Mutating an antibody Fv against a bacterial cytoplasmic protein

The starting design is an antibody Fv whose VH and VL loops lie across a patch of loops and helices on its target, a cytoplasmic protein from the Bacteroidota/Chlorobiota group. All structures and binding effects here are computed, not measured.

Target: MDKQILIDLVTKRMPFGKYKGKLLCDIPEHYLVWMHGQGFPEGKLGMWLHTLYEIRLNGLEDILRELRRNY

Starting design: VH: QVQLVQSGAEVKKPGSSVKVSCKASGGSFDASAFSWVRQAPGQGLEYLGEVFEGLGTTNYNKKFKGRVTITADKSTSTAYMELSSLRSEDTAVYYCARLFYPEGDPIRYIDYWGQGTMVTVSS VL: DVVMTQSPLSLPVTLGQPASISCRSSQSLRTKNGIDYLNWFQQRPGQSPRRLIYKNTNRDSGVPDRFSGSGSGTDFTLKISRVEAEDVGVYYCMQRTYYPSTFGQGTKLEIK

Numbering is sequential along each chain. Binder residues carry VH or VL, and unlabelled residues belong to the target.

VH supplies most of the nonpolar contact. VH Phe52 and VH Leu55 meet Pro15, VH Tyr101 lies against Phe16 and Pro41, and VH Pro106 and VH Ile107 rest on Trp34. VL Tyr37 and VL Lys55 hydrogen-bond to the target backbone around Phe40. Nearby, Glu42 accepts hydrogen bonds from VH Tyr109 and VL Asn39 and forms a salt bridge with VL Arg96. Each design is made from the running best, initially this one, and compared with it.

With VH Thr57→Asp, predicted binding is weaker. The threonine sits against Lys44 and Trp48. Aspartate may suit the indole ring less well, but the design has no reliable pose to confirm this.

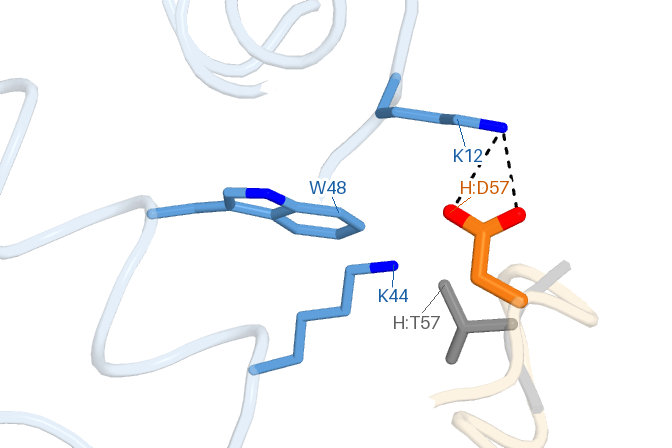
VH Thr57→Asp near Lys44 and Trp48, with the old side chain gray, the new one orange and target residues blue. In every panel, a dashed line is a polar contact in that particular model; only those that persist from model to model count as bonds in the text.

VH Ala31→Met/Ile107→Met/Tyr109→Asn with VL Asn33→Met is expected to be a much weaker binder. The original residues touch Phe16, the Trp34 helix, Glu42 and Phe40, respectively. The new contacts are uncertain, though asparagine may be too short to reach Glu42.

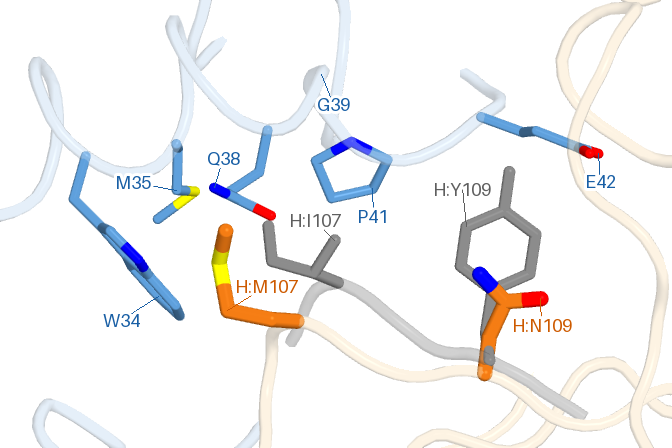
VH Ile107→Met/Tyr109→Asn laid onto the earlier pose, near Trp34 and Glu42.

VH Phe52→Met/Tyr101→Arg/Tyr109→Ala with VL Lys55→Pro underperforms greatly in silico. Aromatic rings are removed from Pro15, Phe16 and Glu42, and proline cannot donate the lysine's hydrogen bonds. No dependable pose emerges.

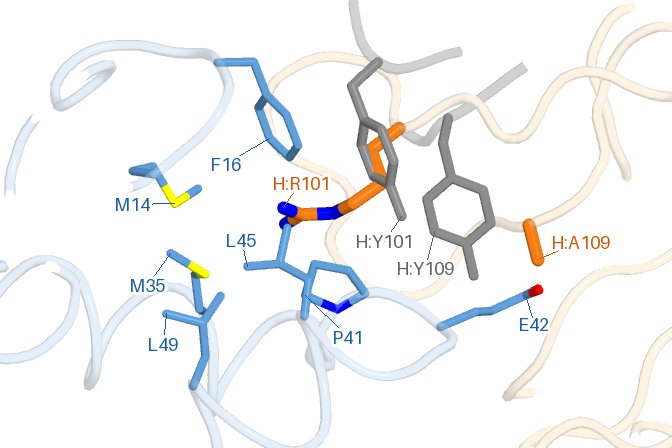
VH Tyr101→Arg/Tyr109→Ala overlaid on the earlier pose, near Phe16, Pro41 and Glu42.

VH Phe52→Met/Tyr101→Val with VL Ile35→Leu/Tyr54→Asp is predicted to destabilize the complex severely. The rings on Pro15 and Phe16 go again, and an acid replaces a framework tyrosine that grazes Glu42. Lost packing and charge repulsion are both plausible, but the geometry is unresolved.

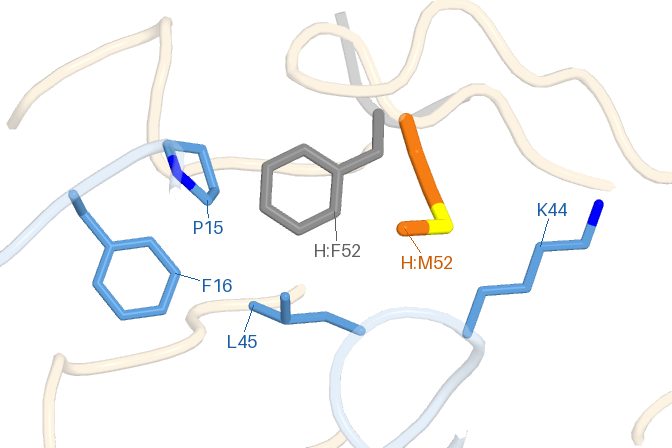
VH Phe52→Met superposed on the earlier pose, beside Pro15 and Phe16.

VH Tyr101→Arg alone makes predicted binding much weaker. Although the arginine cannot be placed with confidence, this single mutation suggests that the nonpolar surface of Phe16 and Pro41 prefers a ring to a flexible, charged chain.

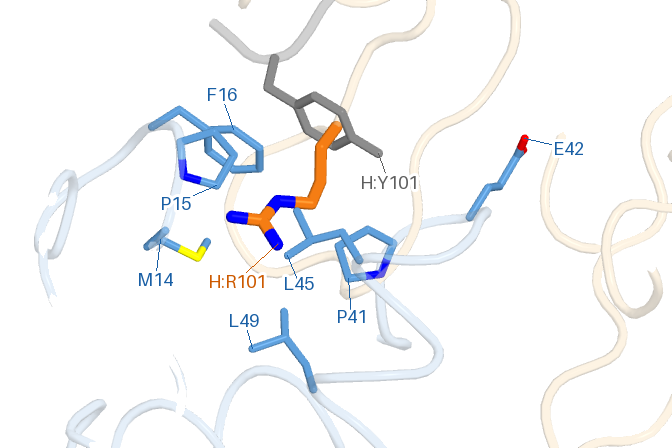
VH Tyr101→Arg laid onto the earlier pose, among Phe16, Pro41 and Leu45.

VH Leu55→Gln/Tyr101→Val/Ile107→Leu with VL Arg96→Tyr is expected to be a far weaker binder. A polar amide replaces the leucine on Pro15, Leu45 and Trp48, while Phe16 loses a ring partner and Glu42 its countercharge. With the pose in doubt, these effects cannot be separated.

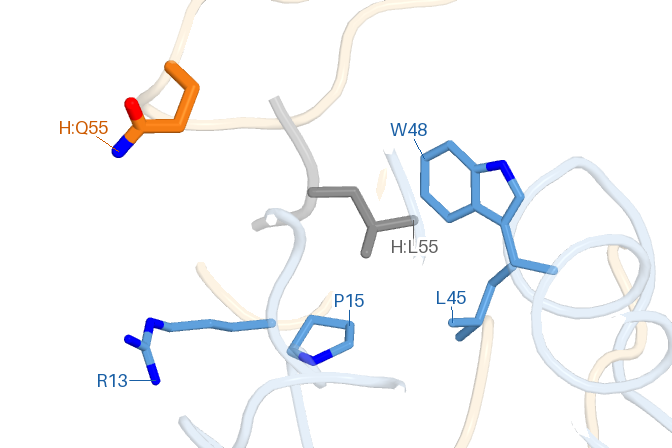
VH Leu55→Gln overlaid on the earlier pose, near Pro15, Leu45 and Trp48.

For VH Ile107→His/Tyr109→Lys with VL Ile35→His, predicted binding is much weaker. Histidines may be too polar to replace the isoleucines on Trp34, Met35 and Gly39. Lysine could in principle pair with Glu42, but no trustworthy structure shows it doing so.

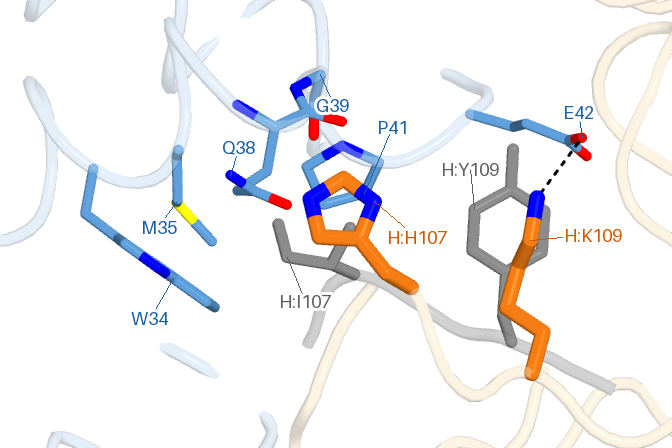
VH Ile107→His/Tyr109→Lys near Trp34, Met35 and Glu42.

VH Asn59→Asp with VL Asn33→His/Lys55→Tyr underperforms in silico. VH Asn59 only skims Lys44, whereas VL Asn33 rests on Phe40 and His50 and VL Lys55 bonds to the Gly39 and Phe40 backbone. The VL mutations may therefore matter more, though the new arrangement is unclear.

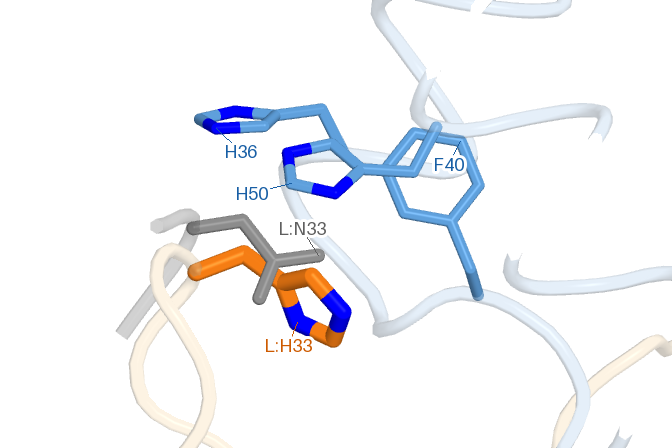
VL Asn33→His beside His36, Phe40 and His50.

VH Ser28→Glu leaves predicted binding essentially unchanged and is not kept. A glancing contact with Lys20 becomes a salt bridge, whose attraction may only repay the cost of taking both charges out of water.

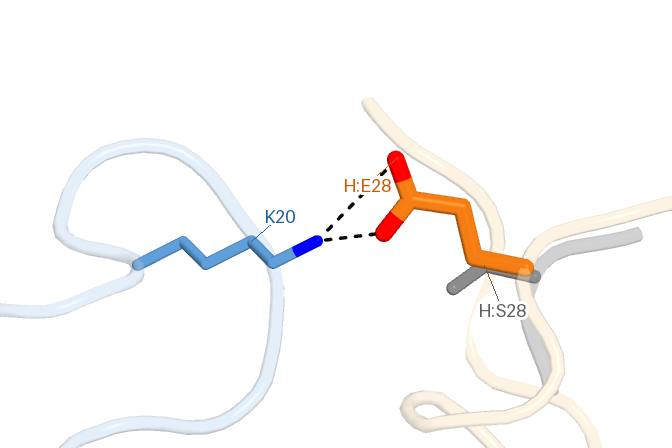
VH Ser28→Glu beside Lys20.

VH Tyr101→Phe/Pro106→Thr with VL Asn33→Ser/Arg96→Thr is predicted to destabilize the complex greatly. A ring survives at VH 101, but the rigid proline on Phe16 and Trp34 is gone, as is the arginine paired with Glu42. Either loss could matter, and the pose is too uncertain to say.

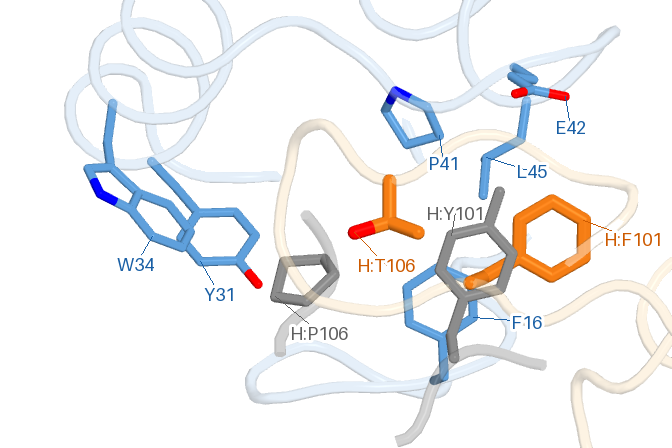
VH Tyr101→Phe/Pro106→Thr superposed on the earlier pose, near Phe16, Trp34 and Pro41.

With VH Ile107→Leu, predicted binding is much stronger. Leucine keeps the contacts with Trp34, Met35 and Gln38 and also reaches Pro41, as VL Tyr37 now does. VH Ala31 leaves Phe16 and VH Thr57 leaves Lys44. Moving the branch one carbon outward probably fits this nonpolar patch better, a benefit hidden when the same mutation came with others. This becomes the running best.

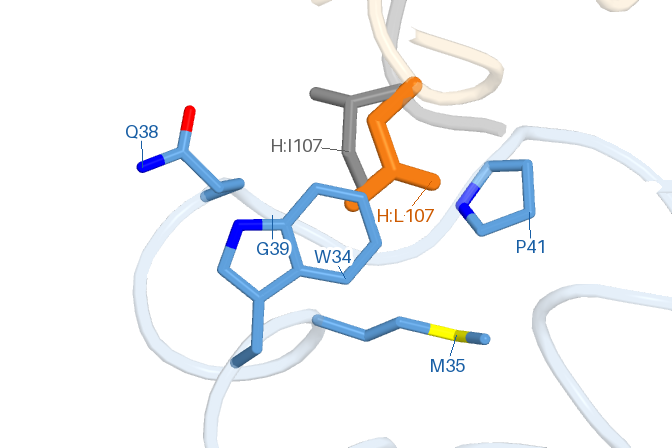
VH Ile107→Leu among Trp34, Met35, Gln38 and Pro41.

VH Thr57→Tyr/Asn59→Glu with VL Asn33→Thr outperforms the running best in silico and is carried forward. The tyrosine covers Lys44 as well as Trp48, while the other two positions keep similar contacts. Elsewhere, VH Ala31 returns to Phe16, VH Tyr101 reaches Leu45 and VL Asn39 bonds to Glu42. The broad ring plausibly helps, but its share is not isolated.

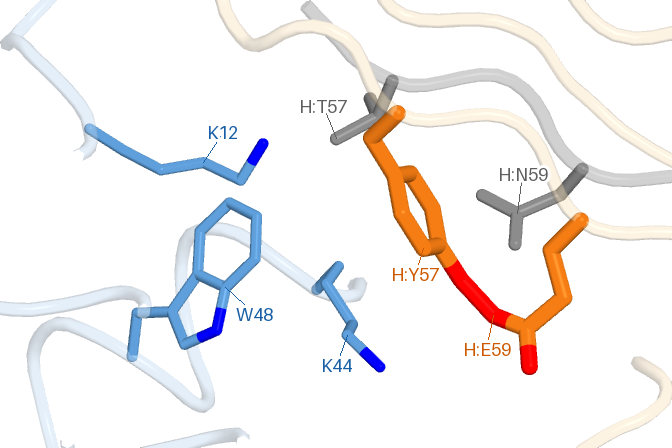
VH Thr57→Tyr/Asn59→Glu near Lys44 and Trp48.

VH Phe52→Ser/Gly54→Ala with VL Tyr54→Leu is expected to be a much weaker binder. Serine gives up the packing on Pro15, which the alanine merely brushes, and leucine loses a faint contact with Glu42. Uncovering the proline ring may explain part of the drop.

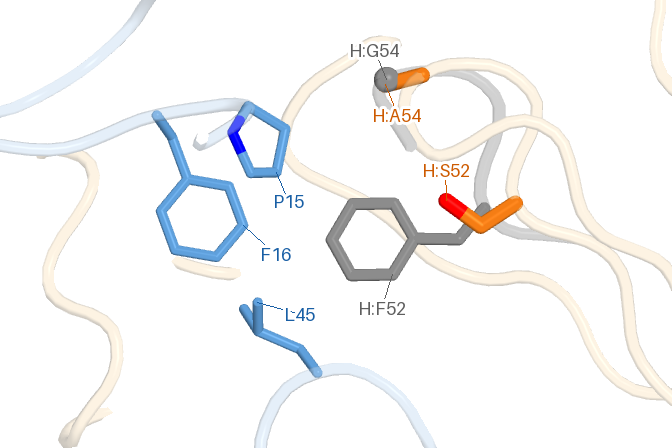
VH Phe52→Ser/Gly54→Ala beside Pro15, Phe16 and Leu45.

VH Gly54→Asp/Glu59→Asp/Leu99→His/Tyr101→His underperforms by a wide margin in silico. Neither aspartate holds a contact, VH His99 loses the leucine's packing on Glu42, and VH His101 keeps Phe16 but not Pro41 or Leu45. The smaller, more polar ring seems unable to span that surface.

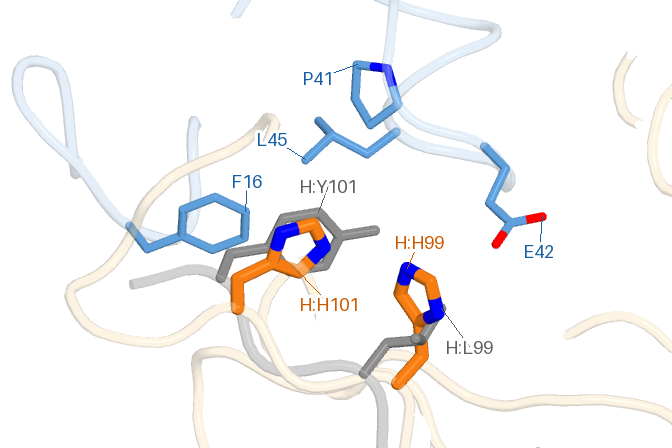
VH Leu99→His/Tyr101→His near Phe16, Pro41, Glu42 and Leu45.

For VH Tyr57→Asp/Pro106→Lys/Tyr109→Ser with VL Tyr37→His, predicted binding is far weaker. Aspartate gains a salt bridge to Lys44. However, the new lysine leaves Phe16, serine releases Pro41 and Glu42, and histidine loses the hydrogen bond to the Phe40 backbone. The ion pair apparently cannot offset these losses.

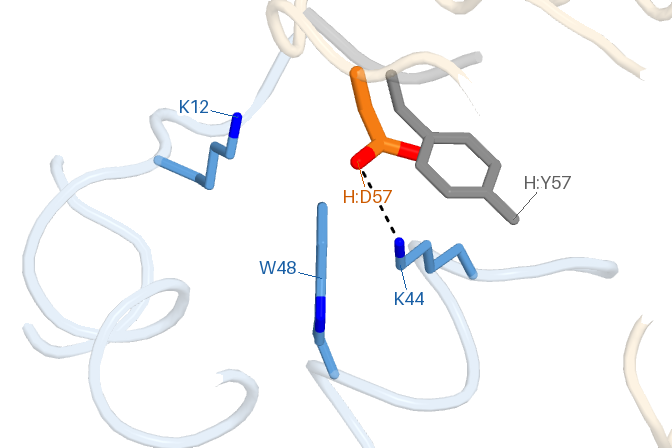
VH Tyr57→Asp beside Lys44 and Trp48.

VH Phe52→Tyr/Glu103→Asp/Arg108→Leu with VL Asn56→Ala is predicted to destabilize the complex severely. Tyrosine still meets Pro15, but aspartate drops the glutamate's hydrogen bond to the Gly17 backbone, and VH Tyr109 loses Pro41 and the Glu42 backbone. The other two positions have no lasting target contact before or after, so any effect of theirs is probably indirect.

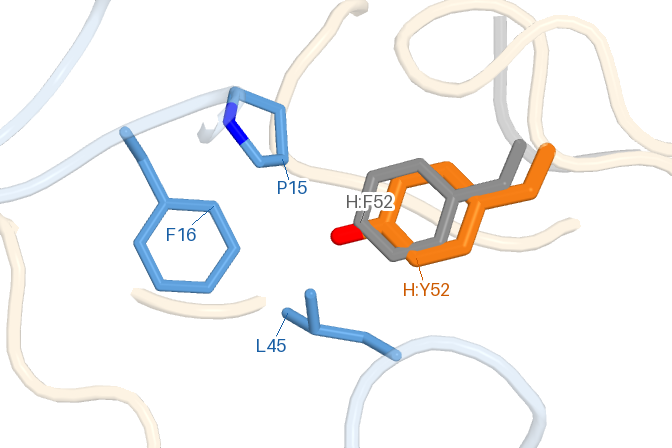
VH Phe52→Tyr near Pro15, Phe16 and Leu45.

VH Tyr57→Ser is expected to be a weaker binder. Serine hardly reaches Lys44 or Trp48, and although VH Glu59 settles against Lys44, contacts with Phe16, Gly17 and Leu45 lapse elsewhere. This single mutation supports a role for the tyrosine's broad surface.

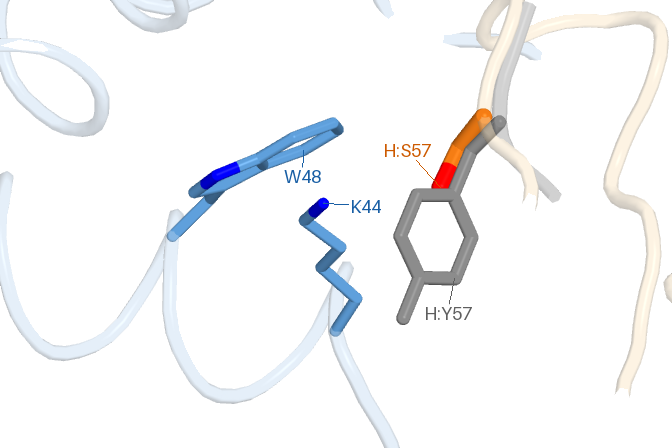
VH Tyr57→Ser beside Lys44 and Trp48.

VH Ala33→Val/Glu103→Asp with VL Thr33→Asp/Ile35→Phe is predicted to stabilize the complex and is kept. Phenylalanine extends the packing from Gly39 to Gln38, and VH Asp103 here both bonds to and rests on Gly17. VL Asp33 only grazes Phe40 and His50, and VH Val33 makes no lasting contact. VH Pro106 gains Trp34 and VL Lys55 the Gln38 backbone, while VL Tyr37 leaves Pro41 and VH Tyr109 loses its bond to the Glu42 side chain. The added packing may outweigh the losses, but no one mutation can be credited.

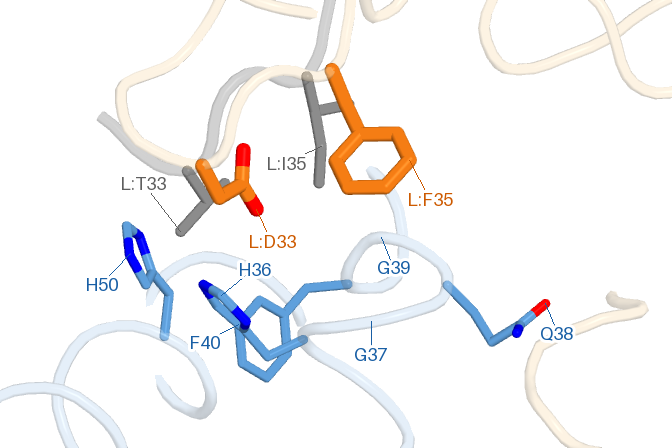
VL Thr33→Asp/Ile35→Phe near Gln38, Gly39, Phe40 and His50.

This design is the overall best, with a confidently modelled interface and much stronger predicted binding than the start. It carries VH Ala33→Val/Thr57→Tyr/Asn59→Glu/Glu103→Asp/Ile107→Leu and VL Asn33→Asp/Ile35→Phe, and its VH Glu59 forms a salt bridge with Lys44.

Final design: VH: QVQLVQSGAEVKKPGSSVKVSCKASGGSFDASVFSWVRQAPGQGLEYLGEVFEGLGYTEYNKKFKGRVTITADKSTSTAYMELSSLRSEDTAVYYCARLFYPDGDPLRYIDYWGQGTMVTVSS VL: DVVMTQSPLSLPVTLGQPASISCRSSQSLRTKDGFDYLNWFQQRPGQSPRRLIYKNTNRDSGVPDRFSGSGSGTDFTLKISRVEAEDVGVYYCMQRTYYPSTFGQGTKLEIK

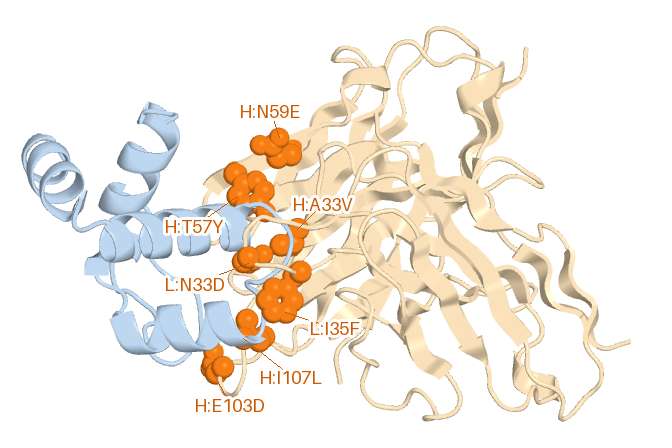
The whole final complex, with the target pale blue, the binder pale orange and side chains that differ from the start as orange spheres.

Against this target, the predictions favor well-fitted nonpolar side chains. Single mutations give the clearest evidence: leucine at VH 107 against Trp34, Met35 and Pro41, tyrosine at VH 101 across Phe16 and Pro41, and tyrosine at VH 57 over Lys44 and Trp48. Combined mutations suggest, less firmly, keeping VH Phe52 and VH Leu55 on Pro15, VH Pro106 on Phe16, and VL Phe35 on Gln38 and Gly39. They also favor retaining VL Tyr37 and VL Lys55 as hydrogen-bond donors to the target backbone, and VH Tyr109 and VL Arg96 around Glu42. The predictions argue against replacing the interface rings with small or charged side chains, and against relying on an added salt bridge to do the work of close packing.